The binder covers a broad surface on large ribosomal subunit protein uL13 from Thermoprotei, where several helices present a mix of nonpolar and charged side chains beside a long loop. It is a minibinder of 70 residues, and two of its helices lie against this surface.

Target sequence: MKRVVVIDATNQIVGRMASHIAKMLLEGWEVNVINAEKAVLSGEPTRVVKGYQILLNVKTHTNPYRNKIKRPRTPIAIIKDAVKGMLPKHNTRGREALKRLKVYIGEPEYVPKENLMRFPDADALRLSGKYITVGEVARRMGWKGGEA

Starting binder: GGMSPEDREADRKVGIVIVRMLIGESRRILAFYRRMRRKHPGDRFLERNVRLYERILRFLYRELRRLLNQ

Computed backbone of the complex, before any changes:
Amino acid sequence: MKRVVVIDATNQIVGRMASHIAKMLLEGWEVNVINAEKAVLSGEPTRVVKGYQILLNVKTHTNPYRNKIKRPRTPIAIIKDAVKGMLPKHNTRGREALKRLKVYIGEPEYVPKENLMRFPDADALRLSGKYITVGEVARRMGWKGGEA
Amino acid sequence: GGMSPEDREADRKVGIVIVRMLIGESRRILAFYRRMRRKHPGDRFLERNVRLYERILRFLYRELRRLLNQ
Repeated sequence: MKRVVVIDATNQIVGRMASHIAKMLLEGWEVNVINAEKAVLSGEPTRVVKGYQILLNVKTHTNPYRNKIKRPRTPIAIIKDAVKGMLPKHNTRGREALKRLKVYIGEPEYVPKENLMRFPDADALRLSGKYITVGEVARRMGWKGGEA
Repeated sequence: GGMSPEDREADRKVGIVIVRMLIGESRRILAFYRRMRRKHPGDRFLERNVRLYERILRFLYRELRRLLNQ
């Protein structure tokens, strides 16, 4: 039997979730992440995004060149890069592990849910402060919503 | 309580990922506005946006340095 798991990223803190996923990938698991846009950021990532947003929001929205200069980052790219940051970088082991990671927007019907799990220590319900979703961060970087 | 050492390290690593993504995007946007400014000298909109993205990049590199030095 292949080692296959589905992680529901809804309200999961990205850093904690990504650390767990990286460990599972290194153990040989194929990891499927659903609802990637519903994962949440807190702490340092949120601080950086807020500072960036403040600088952008000082100006008007009239920008005739906007659509020509952006290749938007998606929630998929954000989650994949977070997990990549938790994997070994100087050998092929980390690169092969990353290939076993699949990340999805929403809940595609073709992803079975028989081995669905969440990481309890990554649950955002424990947060008392403000947080931002991965989807919102992606939208701030030009993601239109719904696209991979 | 608060964040464990493992949680703080994971948080820092994700922060670095986000900053690097924003730097990459901002550098491409700045390069675009600098090219357009050369083609359209004196355009105040282009000059304003060059200055804006220069400010954004200074902020982002400061944040990256801070996160890398933790």

All structures here, and the effect of every swap, come from computational prediction rather than measurement. Each variant makes one swap in the binder and is compared with the parent, the best design so far. A swap is carried forward only where stated.

Would you expect F59I to loosen the binder's hold on the target? F59, on the binder's second helix, rests against the target's G51, Y52 and L55.

Prediction: Yes, it loosens. Of those three partners, isoleucine keeps only L55. The shorter, branched side chain probably cannot span the helix surface as the flat ring does.

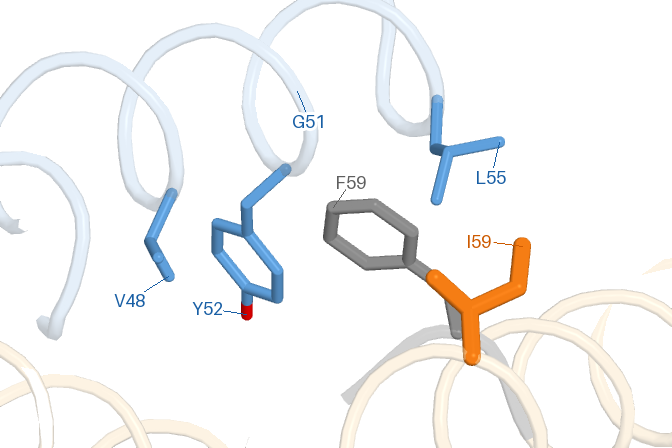
F59I, with the old side chain in gray, the new one in orange, and target residues V48, G51, Y52 and L55 in blue. Only one of the repeated predictions is pictured each time, with dashes for its possible hydrogen bonds; a bond that most other predictions lack is treated as absent in the text.

Is E63R predicted to strengthen or weaken the complex? The binder's E63, one turn further along, forms a salt bridge with the target's R47.

Prediction: It weakens the complex greatly. No reliable bound arrangement emerges, so new contacts cannot be read. Reversing the charge likely turns attraction to R47 into repulsion.

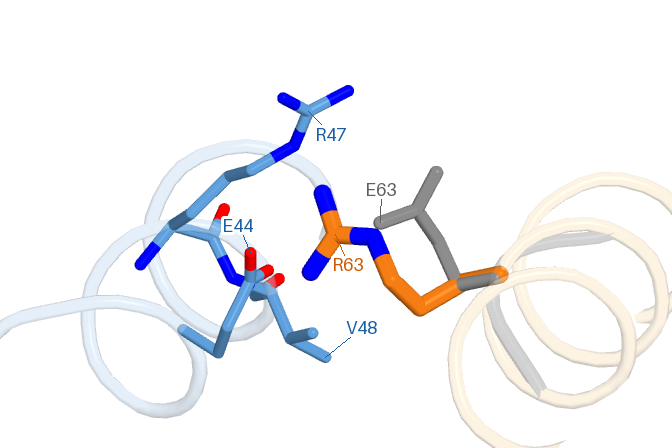
E63R, overlaid on the parent's pose, beside target residues E44, R47 and V48.

Is the D11N variant expected to gain or lose affinity? D11, on the binder's first helix, sits against the target's G43 and E44 and hydrogen bonds to the E44 backbone.

Prediction: Likely neither; affinity probably holds. Asparagine only grazes target residues S42 through P45. Removing a negative charge near E44 may make up for the lighter contact.

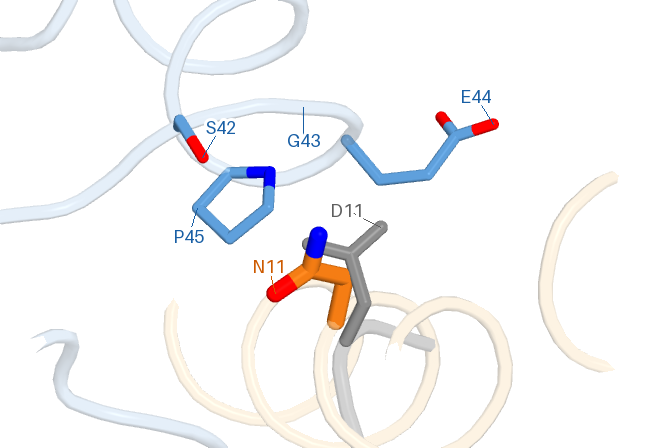
D11N beside target residues S42, G43, E44 and P45.

Would you expect V19D to loosen the binder's hold? V19, on its first helix, touches the target's V48.

Prediction: No, it tightens it, and this variant becomes the parent. Aspartate still touches V48, while the binder's F59 loses contact with the target's Y52. These contacts do not explain the gain.

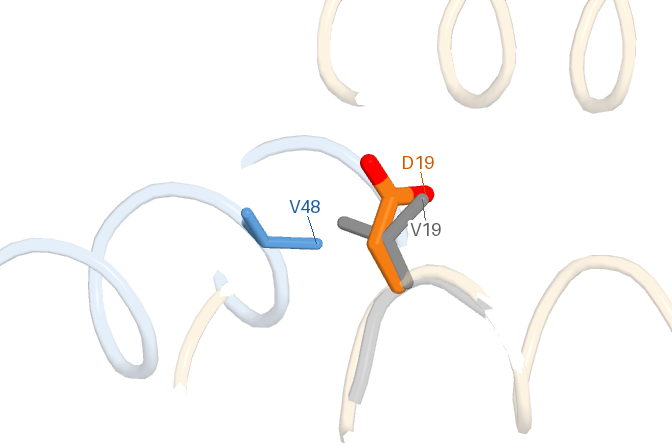
V19D next to the target's V48.

Is E25R predicted to strengthen or weaken the complex? E25, on the binder's first helix, lies against R71 in the target's long loop.

Prediction: It weakens it sharply, leaving the binder's placement uncertain. A long, positive side chain is probably unwelcome near the target's K70, R71 and R73.

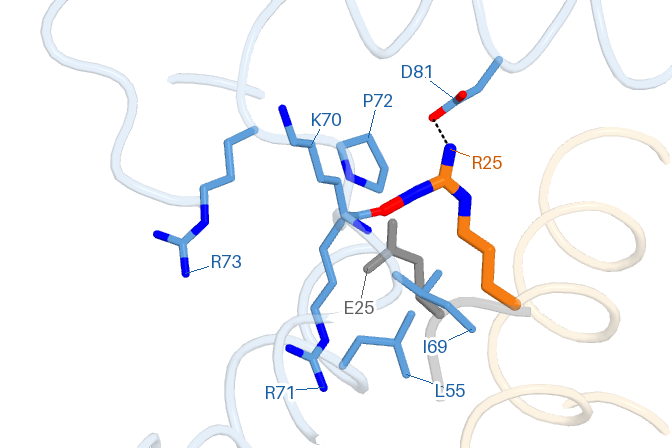
E25R among target residues including I69, K70, R71 and R73.

Is the I29Q variant expected to gain or lose affinity? I29, on the binder's first helix, makes a nonpolar contact with I69 in the target's loop.

Prediction: Likely to gain affinity, and the swap is carried forward. Glutamine hydrogen bonds to the target's N67. The binder's F32 shifts from K68 and I69 to N67, while its E25 meets the target's I69 and its H40 meets Y65. A neutral amide seems to suit this polar part of the loop.

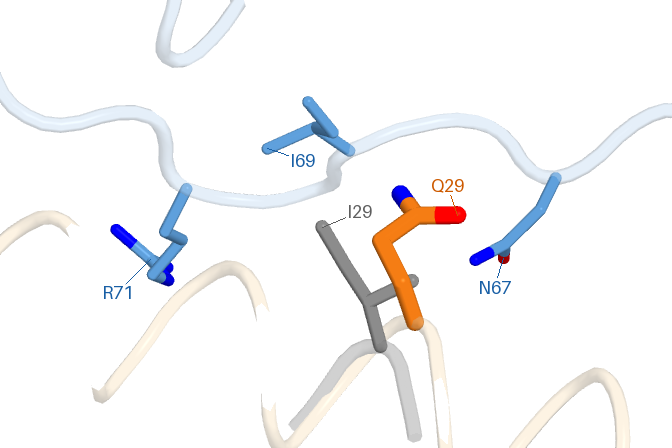
I29Q with target residues N67, I69 and R71.

Would you expect G15Y to loosen the hold? The binder's G15, on the first helix, makes only faint contact with the target's E44, P45 and V48.

Prediction: Yes, it loosens greatly. Tyrosine reaches the target's L41 and T46, but the binder's D11 loses its contacts with G43 and E44, including the backbone hydrogen bond. The ring probably wedges apart two closely fitting surfaces.

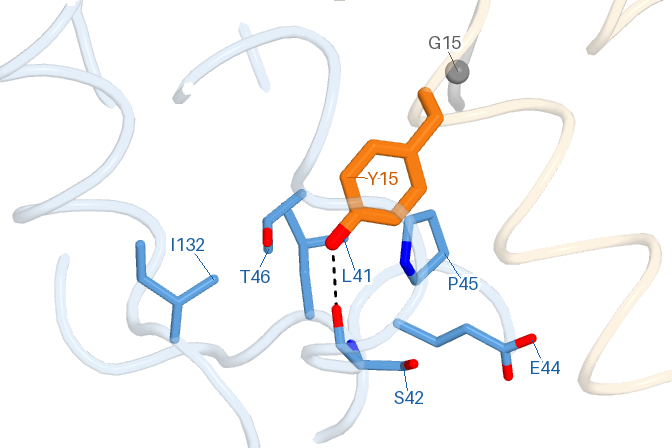
G15Y among target residues including L41, E44, P45 and T46.

Is G15Q predicted to strengthen or weaken the complex? It replaces the same glycine, skimming the target's E44, P45 and V48, with a flexible polar residue.

Prediction: It weakens it severely. Glutamine presses on E44 and P45, and the binder's D11 again leaves G43 and E44, this time for P45. Two such different side chains having a similar effect suggests that the problem is lack of room.

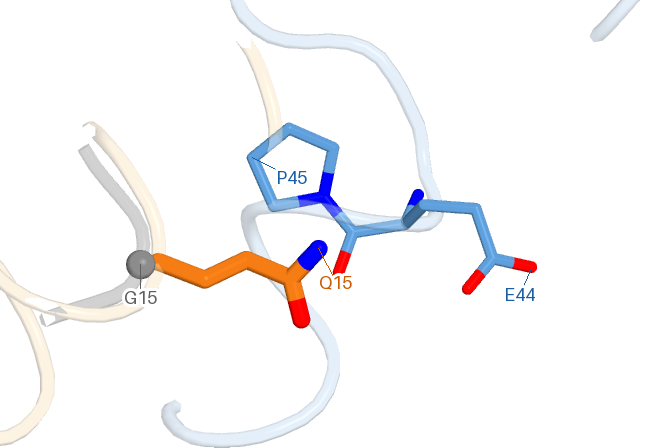
G15Q beside the target's E44 and P45.

Is the N49H variant expected to gain or lose affinity? N49, on the binder's second helix, has no consistent partner on the target.

Prediction: Likely neither. Histidine finds no lasting partner either, which probably explains the tolerance. Far away, the binder's E6 gains a hydrogen bond to the target's S19 and a salt bridge with K23, without evident benefit.

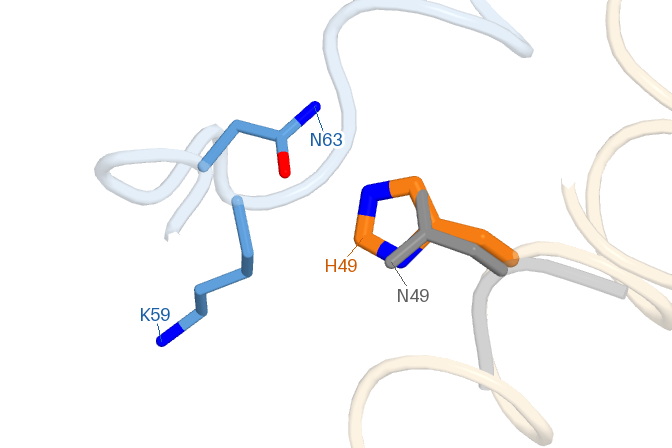
N49H with the target's K59 and N63.

Would you expect D19F to loosen the hold? The binder's D19, inherited from an earlier variant, rests on the target's V48.

Prediction: Yes, by a wide margin. Phenylalanine covers P45 and V48, and the second helix adds contacts with the target's V48 and Y52. However, the binder's D11 and R66 no longer lean on E44 and R47, respectively. The bulky ring may shift the binder into a poorer fit despite the added contacts.

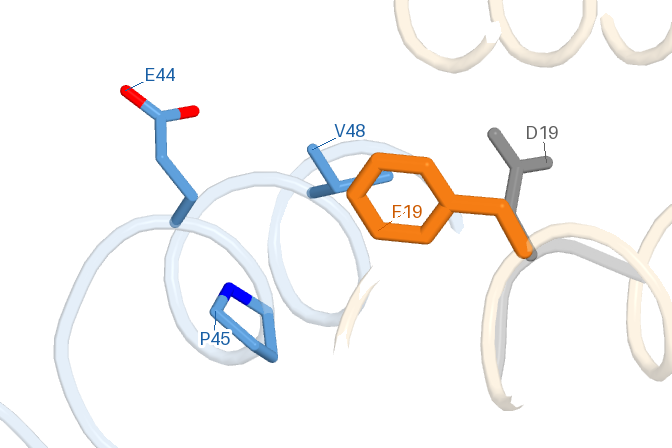
D19F beside target residues E44, P45 and V48.

Is Q29R predicted to strengthen or weaken the complex? The binder's Q29 hydrogen bonds to the target's N67.

Prediction: It weakens it greatly, and no dependable pose is found. Arginine probably gives up the amide's fit with N67 while bringing positive charge to an already basic loop.

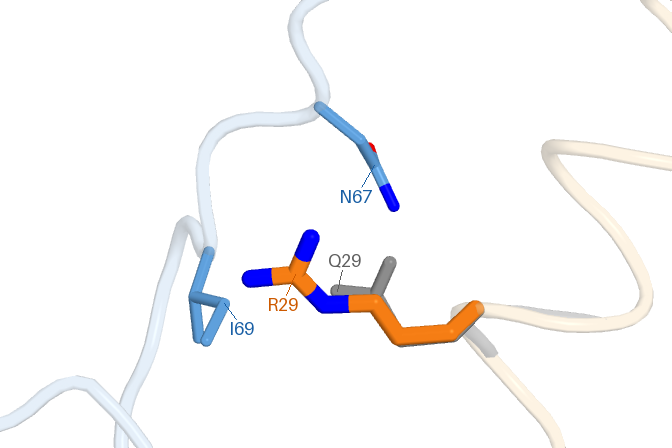
Q29R, overlaid on the parent's pose, with the target's N67 and I69.

Is the A10Q variant expected to gain or lose affinity? A10, on the binder's first helix, nestles against the target's G15 and M86.

Prediction: Likely to lose a great deal of affinity. The binder can no longer be placed with confidence. A space that suits alanine's methyl group is probably too tight for glutamine.

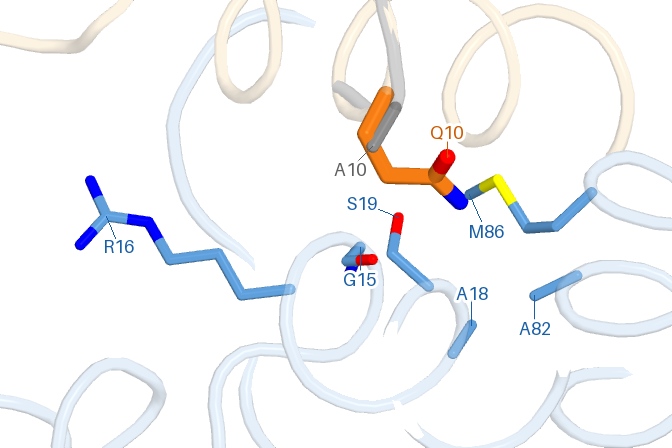
A10Q, overlaid on the parent's pose, among target residues including G15, S19, A82 and M86.

Would you expect Y33L to loosen the hold? In the parent, Y33 on the first helix only brushes the target's N63.

Prediction: Yes, it loosens drastically, with no trustworthy pose to inspect. So light a contact does not explain the loss, though the ring may help support the binder's surface opposite the loop.

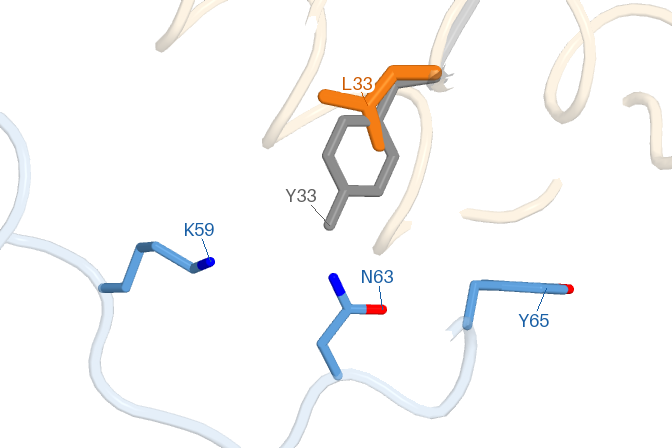
Y33L, overlaid on the parent's pose, with target residues K59, N63 and Y65.

Is Y53K predicted to strengthen or weaken the complex? Y53, on the binder's second helix, lies against the target's L56.

Prediction: It weakens it sharply, and the bound arrangement becomes unclear. Charged, flexible lysine is probably a poor substitute for an aromatic ring against leucine.

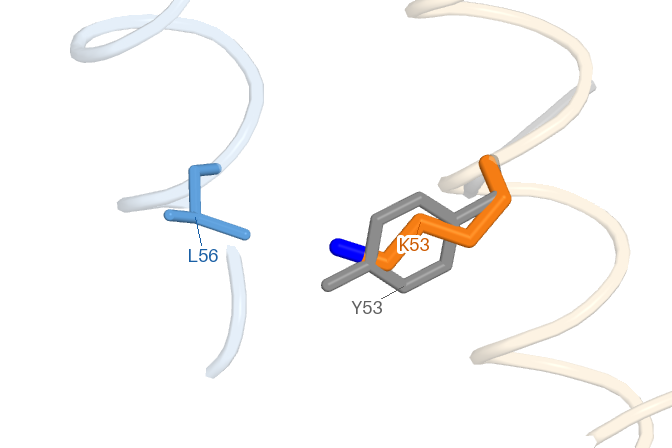
Y53K, overlaid on the parent's pose, next to the target's L56.

Is the L46Y variant expected to gain or lose affinity? L46, near the start of the binder's second helix, touches the target's Y65.

Prediction: Likely to lose much of its affinity. No convincing pose results. Several binder side chains already surround Y65, so a larger one may overcrowd the pocket.

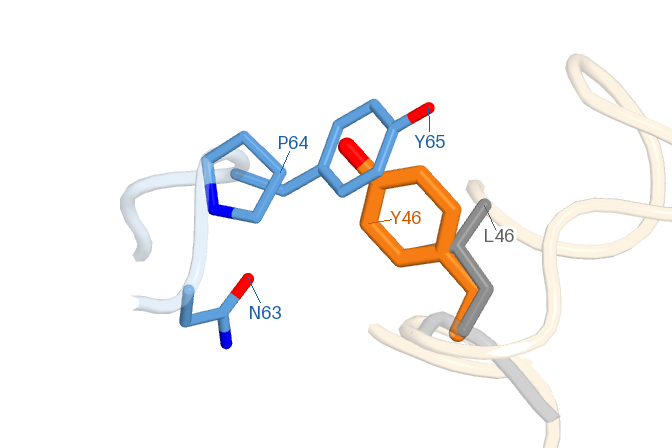
L46Y, overlaid on the parent's pose, with target residues N63, P64 and Y65.

Would you expect E25H to loosen the hold? In the current parent, E25 rests against the target's I69.

Prediction: No, it tightens it, and this variant becomes the parent. Histidine keeps I69 and also reaches the target's M141. Its compact, mostly neutral ring may bridge these nonpolar side chains without the length and full positive charge that arginine brings here.

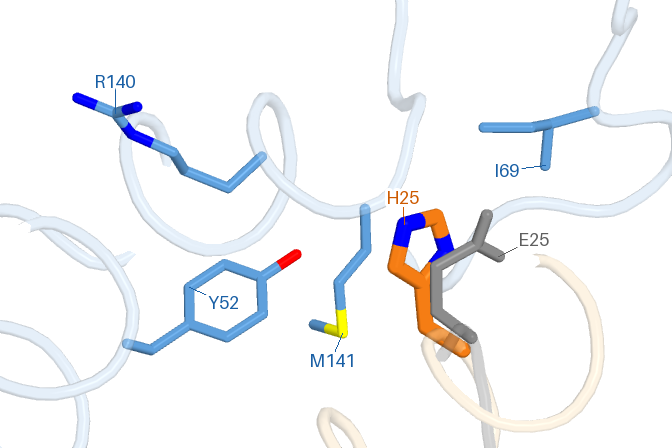
E25H with target residues Y52, I69, R140 and M141.

Is E6R predicted to strengthen or weaken the complex? E6, near the start of the binder's first helix, makes no persistent contact with the target.

Prediction: It weakens it greatly. Arginine forms a salt bridge with the target's D121 and a backbone hydrogen bond with R16, but sits close to R16's positive charge. The binder's M21 also loses the target's R73, and its I56 loses L56. Repulsion and a shifted pose may outweigh the new bonds.

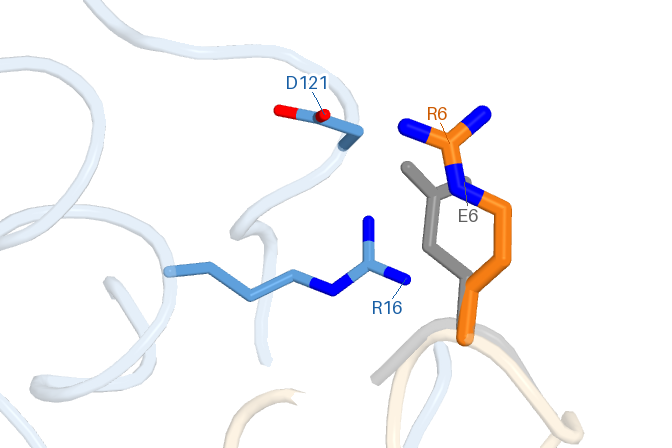
E6R, with the parent overlaid on the variant's pose, beside the target's R16 and D121.

Is the F45W variant expected to gain or lose affinity? F45, on the binder's second helix, lies across the target's N63, P64 and Y65.

Prediction: Likely neither; affinity probably holds. Tryptophan keeps P64 and trades N63 and Y65 for T62. This stretch of loop appears to accept either ring.

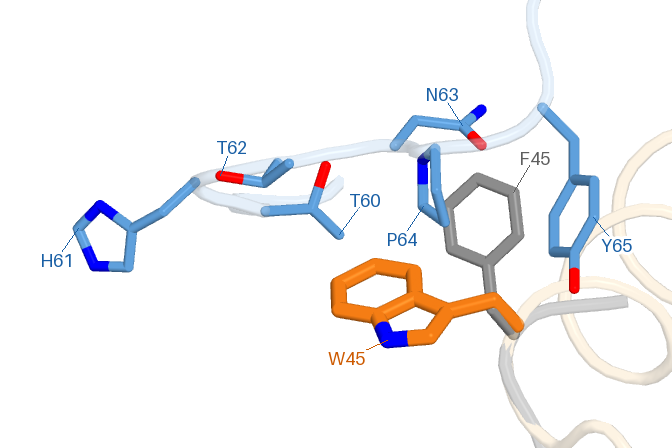
F45W along target residues T60 through Y65.

The best design combines V19D, I29Q and E25H, and is predicted to bind far better than the starting binder.

Final binder: GGMSPEDREADRKVGIVIDRMLIGHSRRQLAFYRRMRRKHPGDRFLERNVRLYERILRFLYRELRRLLNQ

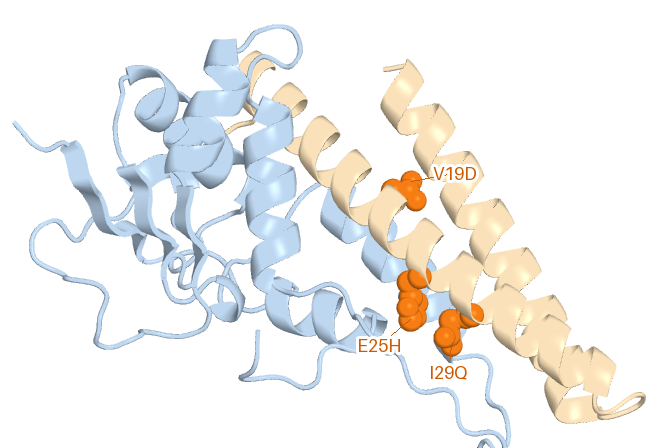
The whole final complex, with the target in pale blue, the binder in pale orange, and the side chains that differ from the start as orange spheres.

The predictions favor a binder with a nonpolar center, where M21, L22, I56 and F59 cover the target's Y52, L55, L56, I78 and M141. Facing the long loop, they favor histidine at binder position 25, glutamine at 29 to hydrogen bond with N67, and F32, M36, F45 and L46 around the target's Y65. Tryptophan also serves at 45, and the tyrosines at 33 and 53 are best kept.

Around this center, the binder's D7, E63 and R66 form modelled salt bridges with the target's R16, R47 and E44, respectively. The predictions favor small side chains where the first helix runs close to the target: alanine at 10, glycine at 15 and aspartate at 19. They argue against added bulk at those positions or at 46, against trading the ring at 59 for isoleucine, and against arginine at 6, 25, 29 or 63, all near positive charges on the target.